Substitutions in a nanobody against a polyhydroxyalkanoic acid system protein

The target is the polyhydroxyalkanoic acid system protein from Sandaracinomonas limnophila, or possibly one domain of it: MEMKAKEVINYIGELRKKVIEKYSDSEYLIEIEWNGAIQAHSIKFGMDYSTQELEMILPIVWERGAEKAGQKLQILLEQYQKQNGYLKG

The starting binder is this nanobody, numbered sequentially along its chain: QVQLVESGGGLVQAGGSLRLACIASGRTSSIDIMAWFRQAPGKEREFVAAIDWSFGVTYYGESVKGRFTISRDNAKNTVYLQMNRLKPEDTAVYFCAAFRYLRDSSGNEDIDEFWGQGTQVTVSS

Modelled complex:
């Protein structure tokens, strides 16, 4: 059976979900866990923040975490892909 | 919502090289994967290569790995396919495609797909 376009793309999506990395911010007490599809599995707060504080802080922590966790996620994804071989056309 | 335009196709002798380009326009901020597929006459569409938009991780079909390279220029919303050591078997219409993973609030998953019109690549012996 030949793989359809959606089947190939689903395979990539499931492979991306298998790698997970956590970012704990050193300045703010916020921790975010992502998978290789950039889906946040959890966000944990180490203190109570007001809505206005979160509106200012969360974009900062999110951007830092995406950058730092993203670097590790890229390495893990490449390693996982290598172990699973080439995609059939 | 997403328009894809391929260019760079043409006629080339076996052993030669071509570089395809695909320019994305419209609502491109949510694209997760850009890919190339190809279809030869009388055959089903075949996966060639894909690039993950977030990390730039690349994926290749078994028949093209080592010869083809997919890459991205973020500033131009453009994806390239460098095709080296071309063979007559690579003759096909090459389609650029973009994909967006969807997940609703109930956790149901789907994939939006957007396709270009294709560009002909012909490899003569």
């Amino acid at each position: 059976m030949e793989m359809k376009a959606k089947e190939v793309i689903n395979y990539i999506g499931e492979l991306r979900k298998k790698v997970i990395e956590k970012y704990s911010d050193s300045e703010y007490l916020i921790e975010i866990e992502w998978n290789g599809a950039i889906q946040a599995h959890s966000i944990k707060f180490g203190m109570d923040y007001s809505t206005q504080e979160l509106e200012m802080i969360l974009p900062i922590v999110w951007e830092r975490g995406a950058e730092k966790a993203g670097q590790k996620l890229q390495i893990l994804l490449e390693q996982y892909q290598k172990q699973n071989g080439y995609l059939k056309g | 919502q997403v328009q894809l335009v391929e260019s760079g196709g043409g006629l080339v002798q076996a052993g030669g090289s071509l570089r395809l380009a695909c320019i994305a326009s419209g609502r491109t901020s949510s694209i997760d994967i850009m890919a190339w597929f190809r279809q030869a006459p009388g055959k089903e569409r075949e996966f060639v290569a894909a690039i993950d938009w977030s990390f730039g991780v690349t994926y290749y079909g078994e028949s093209v790995k080592g010869r083809f390279t997919i890459s991205r220029d973020n500033a131009k919303n453009t994806v390239y396919l460098q095709m080296n050591r071309l063979k007559p078997e690579d003759t096909a219409v090459y389609f650029c495609a973009a994909f967006r993973y969807l997940r609703d609030s109930s956790g149901n998953e789907d994939i939006d797909e957007f396709w270009g019109q294709g560009t002909q690549v012909t490899v003569s012996s």

All structures and binding effects here are computed, and none has been measured.

The first design makes the substitution Y59R in the binder's CDR2, where the tyrosine rests against target I12, Q81 and L87. With Y59R, the binder is predicted to bind much less tightly, and no reliable complex emerges. A flexible, charged side chain probably suits this largely hydrophobic patch poorly, especially with target R16 nearby. The starting sequence remains the working design.

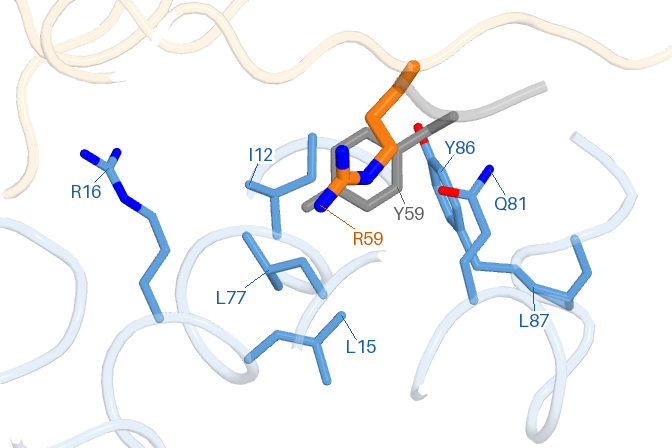
Y59R near target I12, Q81 and L87, with the old side chain in gray, the new one in orange and target residues in blue. Dashes in these pictures mark polar contacts in a single prediction; the description keeps to bonds found in a majority of the models.

The next design combines D52G in CDR2 with E109Q in CDR3. Binder D52 forms a salt bridge with target R16, while E109 pairs with target K17 but lies near the like-charged E14. The predicted outcome is a loss of binding. The binder shifts, G52 makes no lasting contact, and Q109 touches target G13 and hydrogen-bonds to the backbone of N10. Giving up both salt bridges is a plausible cause, though the two effects cannot be separated. Neither substitution is kept.

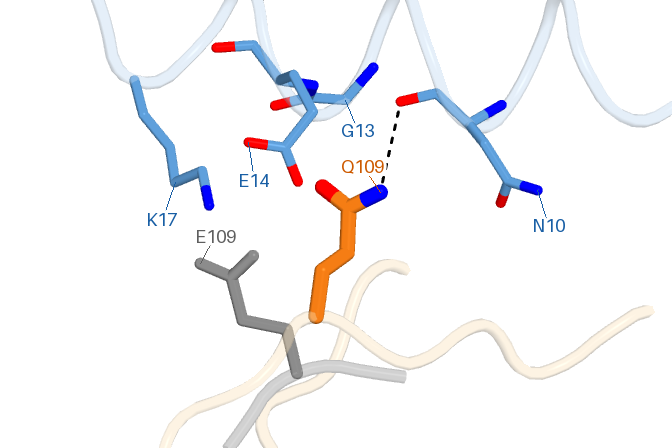
E109Q near target N10, G13, E14 and K17, with the old binder laid onto the new pose.

A50E changes a CDR2 alanine that only grazes target I12. Against the working design, it is predicted to give a better binder. The glutamate lies along I12 and forms a salt bridge with target R16, so it seems to use both its carbon stem and its charged tip. The pose shifts, costing some contacts at binder V57 and Y60, while binder F37, F47 and F55 gain target I9, I12 and W34, respectively. A50E enters the working design.

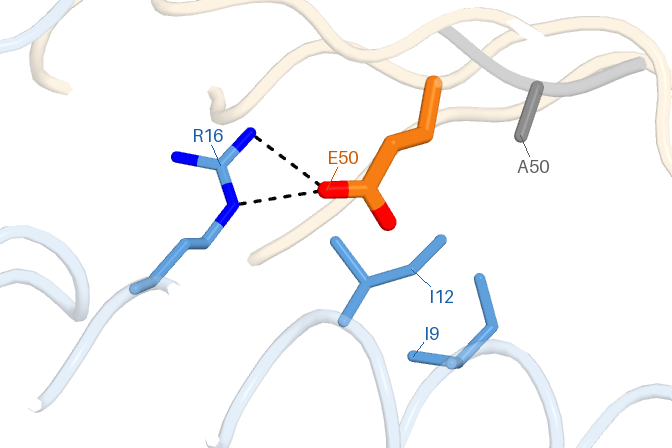
A50E beside target I9, I12 and R16.

V57T alters a CDR2 valine that now touches target R16, G70 and Q74 and hydrogen-bonds to R16 through its own backbone. With V57T, the binder's modelled hold on the target loosens. Threonine keeps the backbone bond, adds another hydrogen bond to R16 and touches target G70, L73 and Q74, while binder F37 loses target I9. The two side chains are similar in shape, so the site may prefer a nonpolar group even at the price of a hydrogen bond. Valine stays.

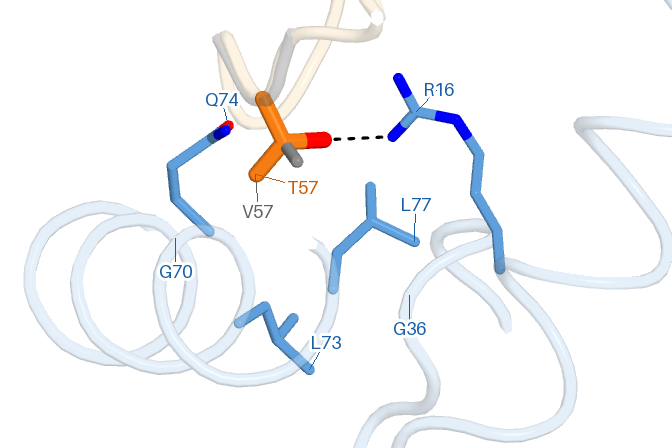
V57T among target R16, G70, L73 and Q74.

E50T, F55L and G56A come together in CDR2. Binder E50 contacts target I12 and R16, F55 nestles among target W34, I38, A66, G70 and L73, and G56 just brushes target Q74. This variant's predicted affinity sinks below the working design's. T50 keeps I12 but loses the salt bridge, L55 reaches only I38 and G70, and A56 has no stable partner. Binder D32 now pairs with R16, but this apparently cannot make up for the losses, and the set is dropped.

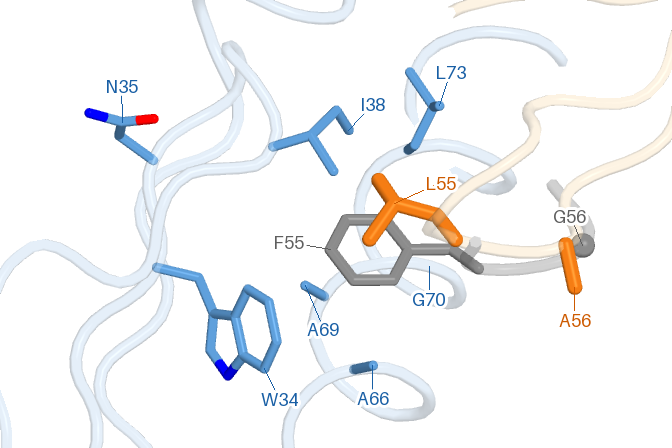
F55L and G56A near target W34, I38, A66, G70 and L73.

Another design carries F55Y, Y59I and the CDR3 substitution E113Q. Binder F55 fills the pocket just described, Y59 touches target I12, L15, Q81 and L87 and bonds to the L87 backbone, and E113 skims target A5 and K6. With all three, the binder appears in the prediction to bind less tightly. Y55 hydrogen-bonds to target W62 but retains only I38 and A66 of its pocket, I59 touches I12 and L77 without any hydrogen bond, and Q113 stays marginal. Thinner contact at either CDR2 position could be responsible. None is kept.

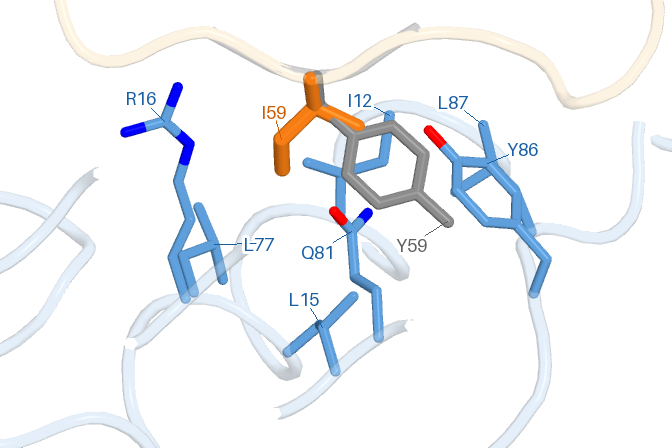
Y59I near target I12, L15, L77, Q81 and L87.

F55H is then tried with F99W and D110T in CDR3. Binder F55 occupies its pocket, F99 leans on target I9, and D110 forms a salt bridge with target K6. The computed outcome is a large loss of binding, with no dependable placement of the binder. Histidine may be too polar for the pocket, but three simultaneous changes leave the cause open. The working design stands.

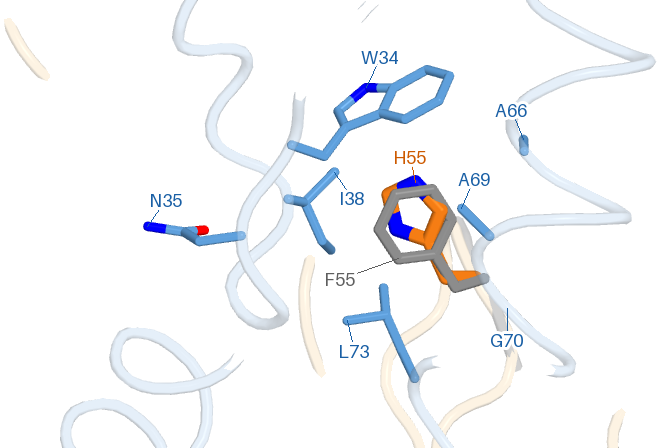
F55H near target W34, I38, A66, G70 and L73, with the variant laid onto the earlier pose.

The next design pairs S54V with Y59N in CDR2. Binder S54 touches target I38, and Y59 spans target I12, L15, Q81 and L87. The pair is predicted to leave the nanobody a better binder than the working design. V54 contacts both I38 and W62, N59 keeps I12 and hydrogen-bonds to Q81, and binder F55 gains target G36. Valine plausibly suits its hydrophobic neighbors better than serine, and asparagine offers Q81 a compact, neutral partner. Either could account for the gain, and both are carried forward.

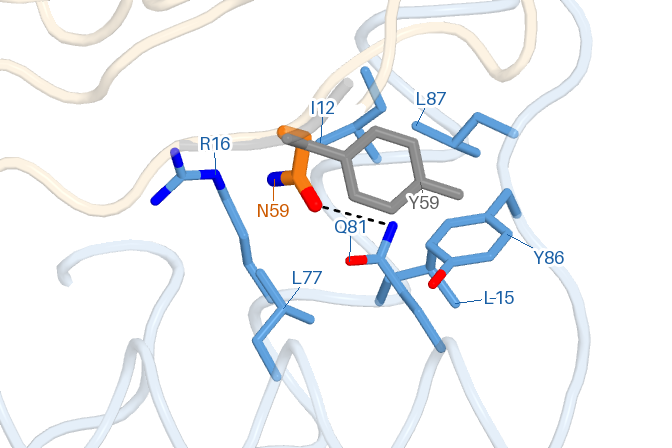
Y59N near target I12, Q81 and L87.

F99W, Y101L and E109G all fall in CDR3. Binder F99 touches target I9, Y101 touches target A37, and E109 still sits between target K17 and E14. With these, the binder's predicted hold tightens. W99 covers both I9 and I12, L101 reaches A37 and I38, and G109 makes no persistent contact. Binder E113 takes over the salt bridge to target K6 from D110 and also touches I9, and binder E44 meets target M1. Broader hydrophobic contact may explain the gain, though no single substitution can be credited. All three join the working design, including F99W, which was earlier discarded in different company.

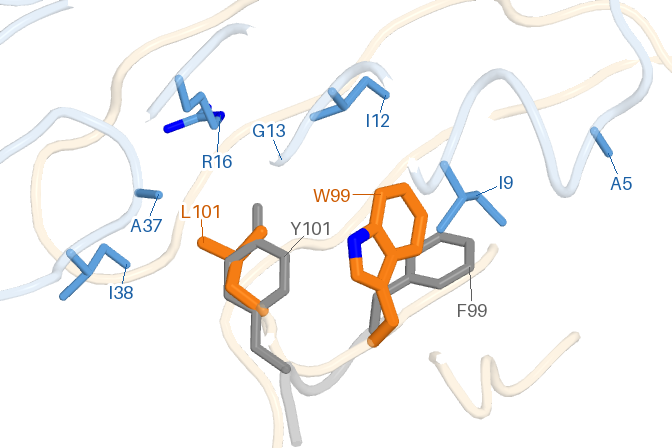
Y101L and F99W near target I9, I12, A37 and I38.

V57S changes the valine that now lies against target R16, G70, L73 and Q74. The variant's computed affinity falls far below the working design's, and the model finds no convincing complex. Serine is both smaller and more polar than valine. Together with the threonine result, this suggests that the site needs nonpolar bulk. V57 is retained.

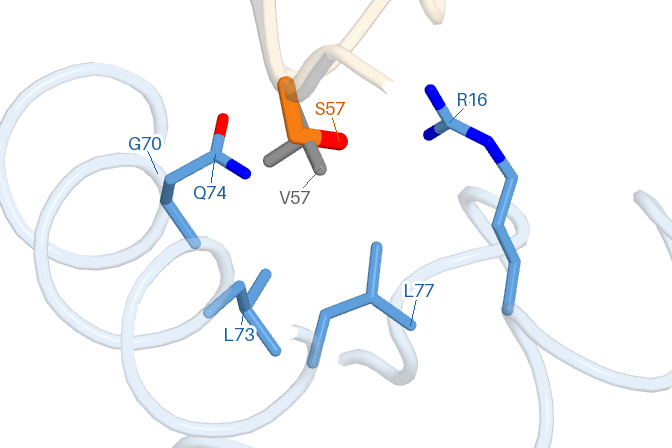
V57S near target R16, G70, L73 and Q74, with the variant laid onto the earlier pose.

E50A and N59Y restore two starting residues. Binder E50 contacts target I12 and R16, while N59 bonds to target Q81 and now touches L87. With this pair, the binder is predicted to bind much less tightly. The pose shifts, A50 has no regular contact, and Y59 settles against target Y11, I12 and L15. Binder D32 again pairs with R16, and again the design falls short. This supports the value of E50, although position 59 may contribute. Both reversions are dropped.

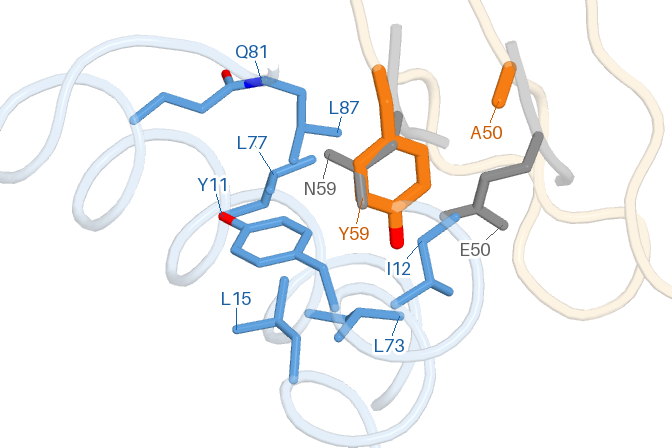
N59Y and E50A, with target Y11, I12, L15, Q81 and L87.

V54F and V57P replace two CDR2 valines, the first touching target I38 and the second holding target R16 through its backbone. The predicted outcome is a steep loss of binding, with no trustworthy structure for the complex. Proline restricts the backbone and lacks an amide hydrogen, so it could distort the loop, and phenylalanine may be too large at 54. Both valines stay.

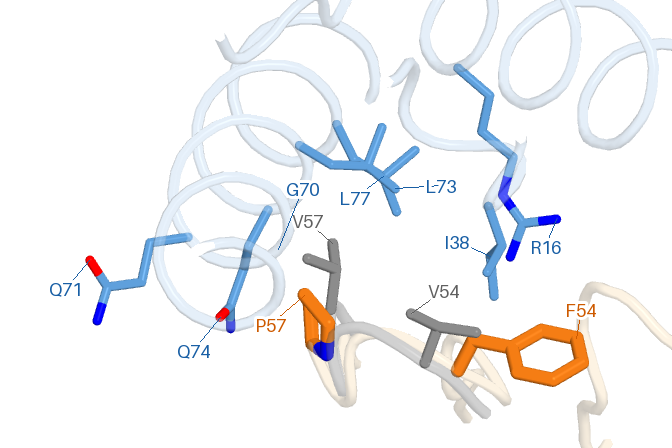
V57P and V54F near target R16, I38, G70, L73 and Q74.

L102I changes a CDR3 leucine that has only glancing contact with target Q39. Against the working design, it is predicted to give a far poorer binder, one that cannot be placed with any certainty. The contacts do not explain this, though branching closer to the backbone might alter the loop's shape. Leucine is kept.

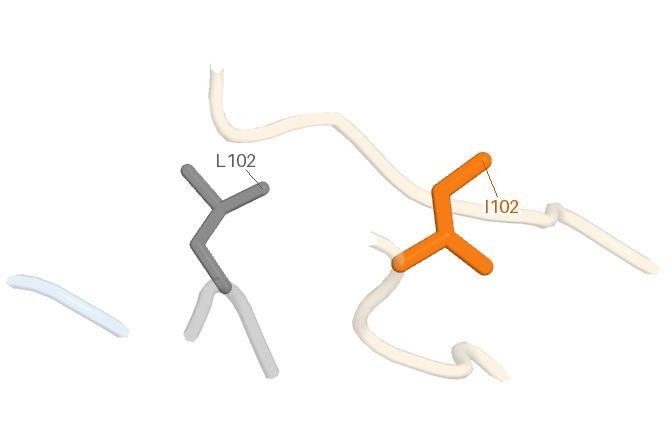
L102I, with the variant laid onto the earlier pose and no target residue close enough to draw.

D32E in CDR1 is combined with N59L. Binder D32 touches target I38, and N59 contacts target Q81 and L87. With these substitutions, the modelled hold loosens. E32 still touches I38, while L59 meets target I12, L15 and L77 but cannot hydrogen-bond to Q81. Binder F37 and E44 also lose target I9 and M1. Added hydrophobic contact at 59 may not repay the lost bond, although D32E could share the blame. Neither is kept.

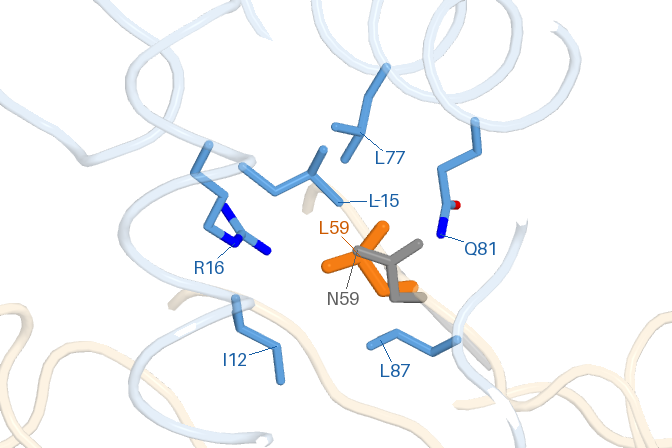
N59L near target I12, L15, L77, Q81 and L87.

F55L is now made alone, where the binder's phenylalanine contacts target W34, G36, I38, A66, G70 and L73. The variant's predicted affinity drops well below the working design's. Leucine again reaches only I38 and G70, while binder V57 loses target L73 and N59 loses its bond to Q81. Since leucine is also hydrophobic, the pocket probably depends on the size and flat shape of the ring. F55 stays.

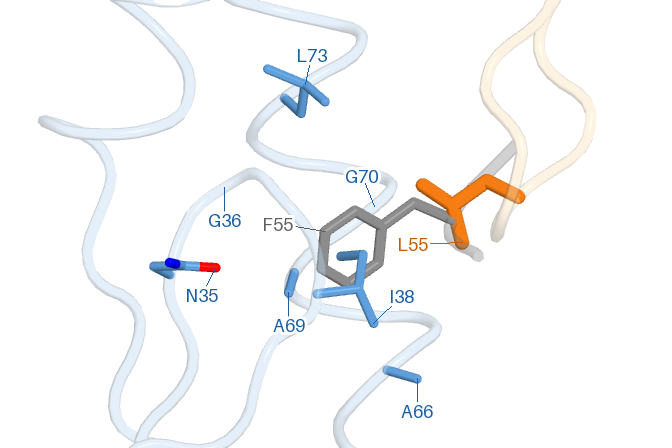
F55L among target G36, I38, A66, G70 and L73.

I33V in CDR1 is tried with F55Y and T58I in CDR2. Binder I33 rests on target R16, F55 fills its pocket, and T58 hydrogen-bonds to target Q74 through both backbone and side chain. With these, the binder appears by computation to bind far less tightly, and no credible pose results. Isoleucine removes the hydroxyl at 58, tyrosine adds one to a mostly nonpolar pocket, and valine shortens the reach at 33. Any of these could matter, and all are dropped.

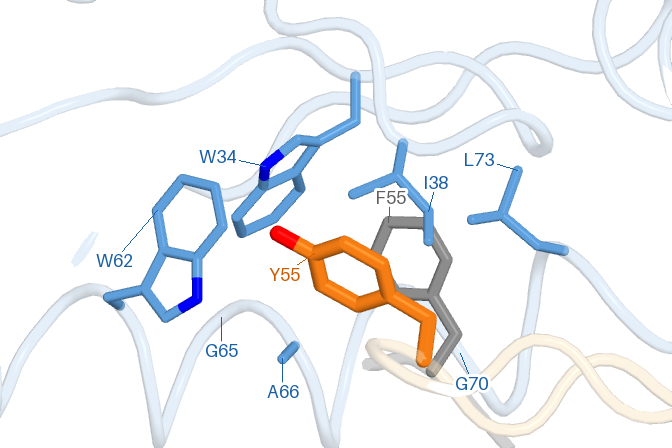
F55Y near target W34, I38, W62, A66, G70 and L73, with the variant laid onto the earlier pose.

V57Y, T58S and E113T come next. Binder V57 sits between target R16 and the helix bearing G70, L73 and Q74, T58 bonds to Q74, and E113 contacts target K6 and I9. The predicted outcome is a large loss of binding, and the complex is left uncertain. Tyrosine may crowd the valine's site, and threonine cannot keep the salt bridge to K6, but neither effect is isolated. The working design is unchanged.

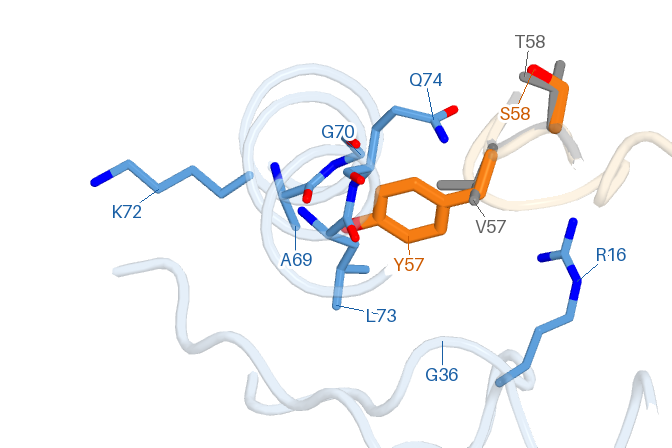
V57Y and T58S near target R16, G70, L73 and Q74, with the variant laid onto the earlier pose.

D32S is paired with V57K. Binder D32 touches target I38, and V57 lies against target R16 and the neighboring helix. The pair is predicted to make a much poorer binder than the working design, with no well-defined pose. Lysine would put a positive charge beside R16, a likely penalty, although D32S also removes a nearby acid. Neither is kept.

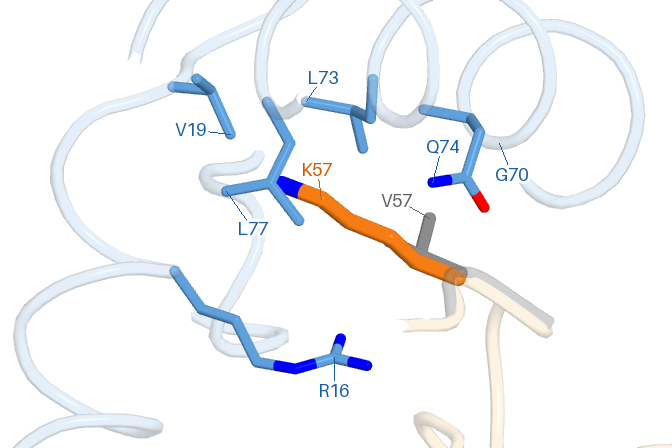
V57K near target R16, G70, L73 and Q74, with the variant laid onto the earlier pose.

The best design overall carries A50E, S54V, Y59N, F99W, Y101L and E109G. It has a confidently modelled interface and is predicted to bind far better than the starting nanobody.

Its sequence is: QVQLVESGGGLVQAGGSLRLACIASGRTSSIDIMAWFRQAPGKEREFVAEIDWVFGVTNYGESVKGRFTISRDNAKNTVYLQMNRLKPEDTAVYFCAAWRLLRDSSGNGDIDEFWGQGTQVTVSS

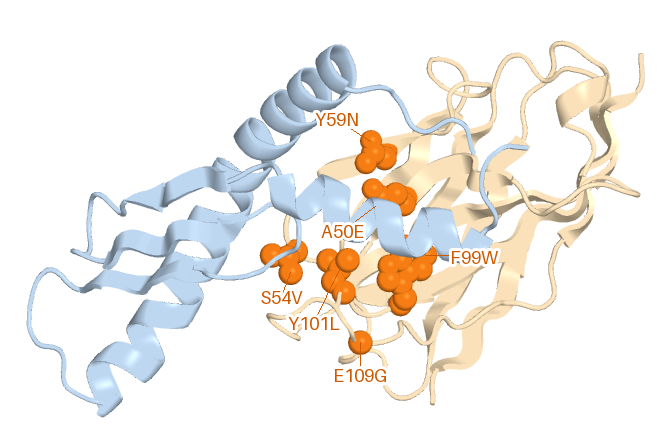
The whole final complex, with the target in pale blue, the binder in pale orange and side chains that differ from the start as orange spheres.

The predictions favor a binder whose interface centers on CDR2, with the best evidence at three positions. Glutamate at 50 lies along target I12 and joins binder D52 in pairing with target R16. Phenylalanine at 55 fills the pocket formed by target W34, G36, I38, A66, G70 and L73. Valine at 57 supplies a compact nonpolar group between target R16 and the G70 to Q74 stretch of helix.

The support for other positions comes from combined substitutions or from contacts alone. It favors neutral hydrogen-bonding side chains at binder T58 and N59, facing target Q74 and Q81, and an acid at binder 113 for target K6. It also favors hydrophobic cover, with binder V54 and L101 on target I38, and W99 with the framework residues F37 and F47 along the target helix from A5 to I12.

The predictions argue against removing the acids around target R16, or placing positive charge near it at binder 57 or 59. They also disfavor a smaller or more polar residue at 55, a polar, bulky or backbone-restricting one at 57, and isoleucine at 102, despite how little that position touches the target.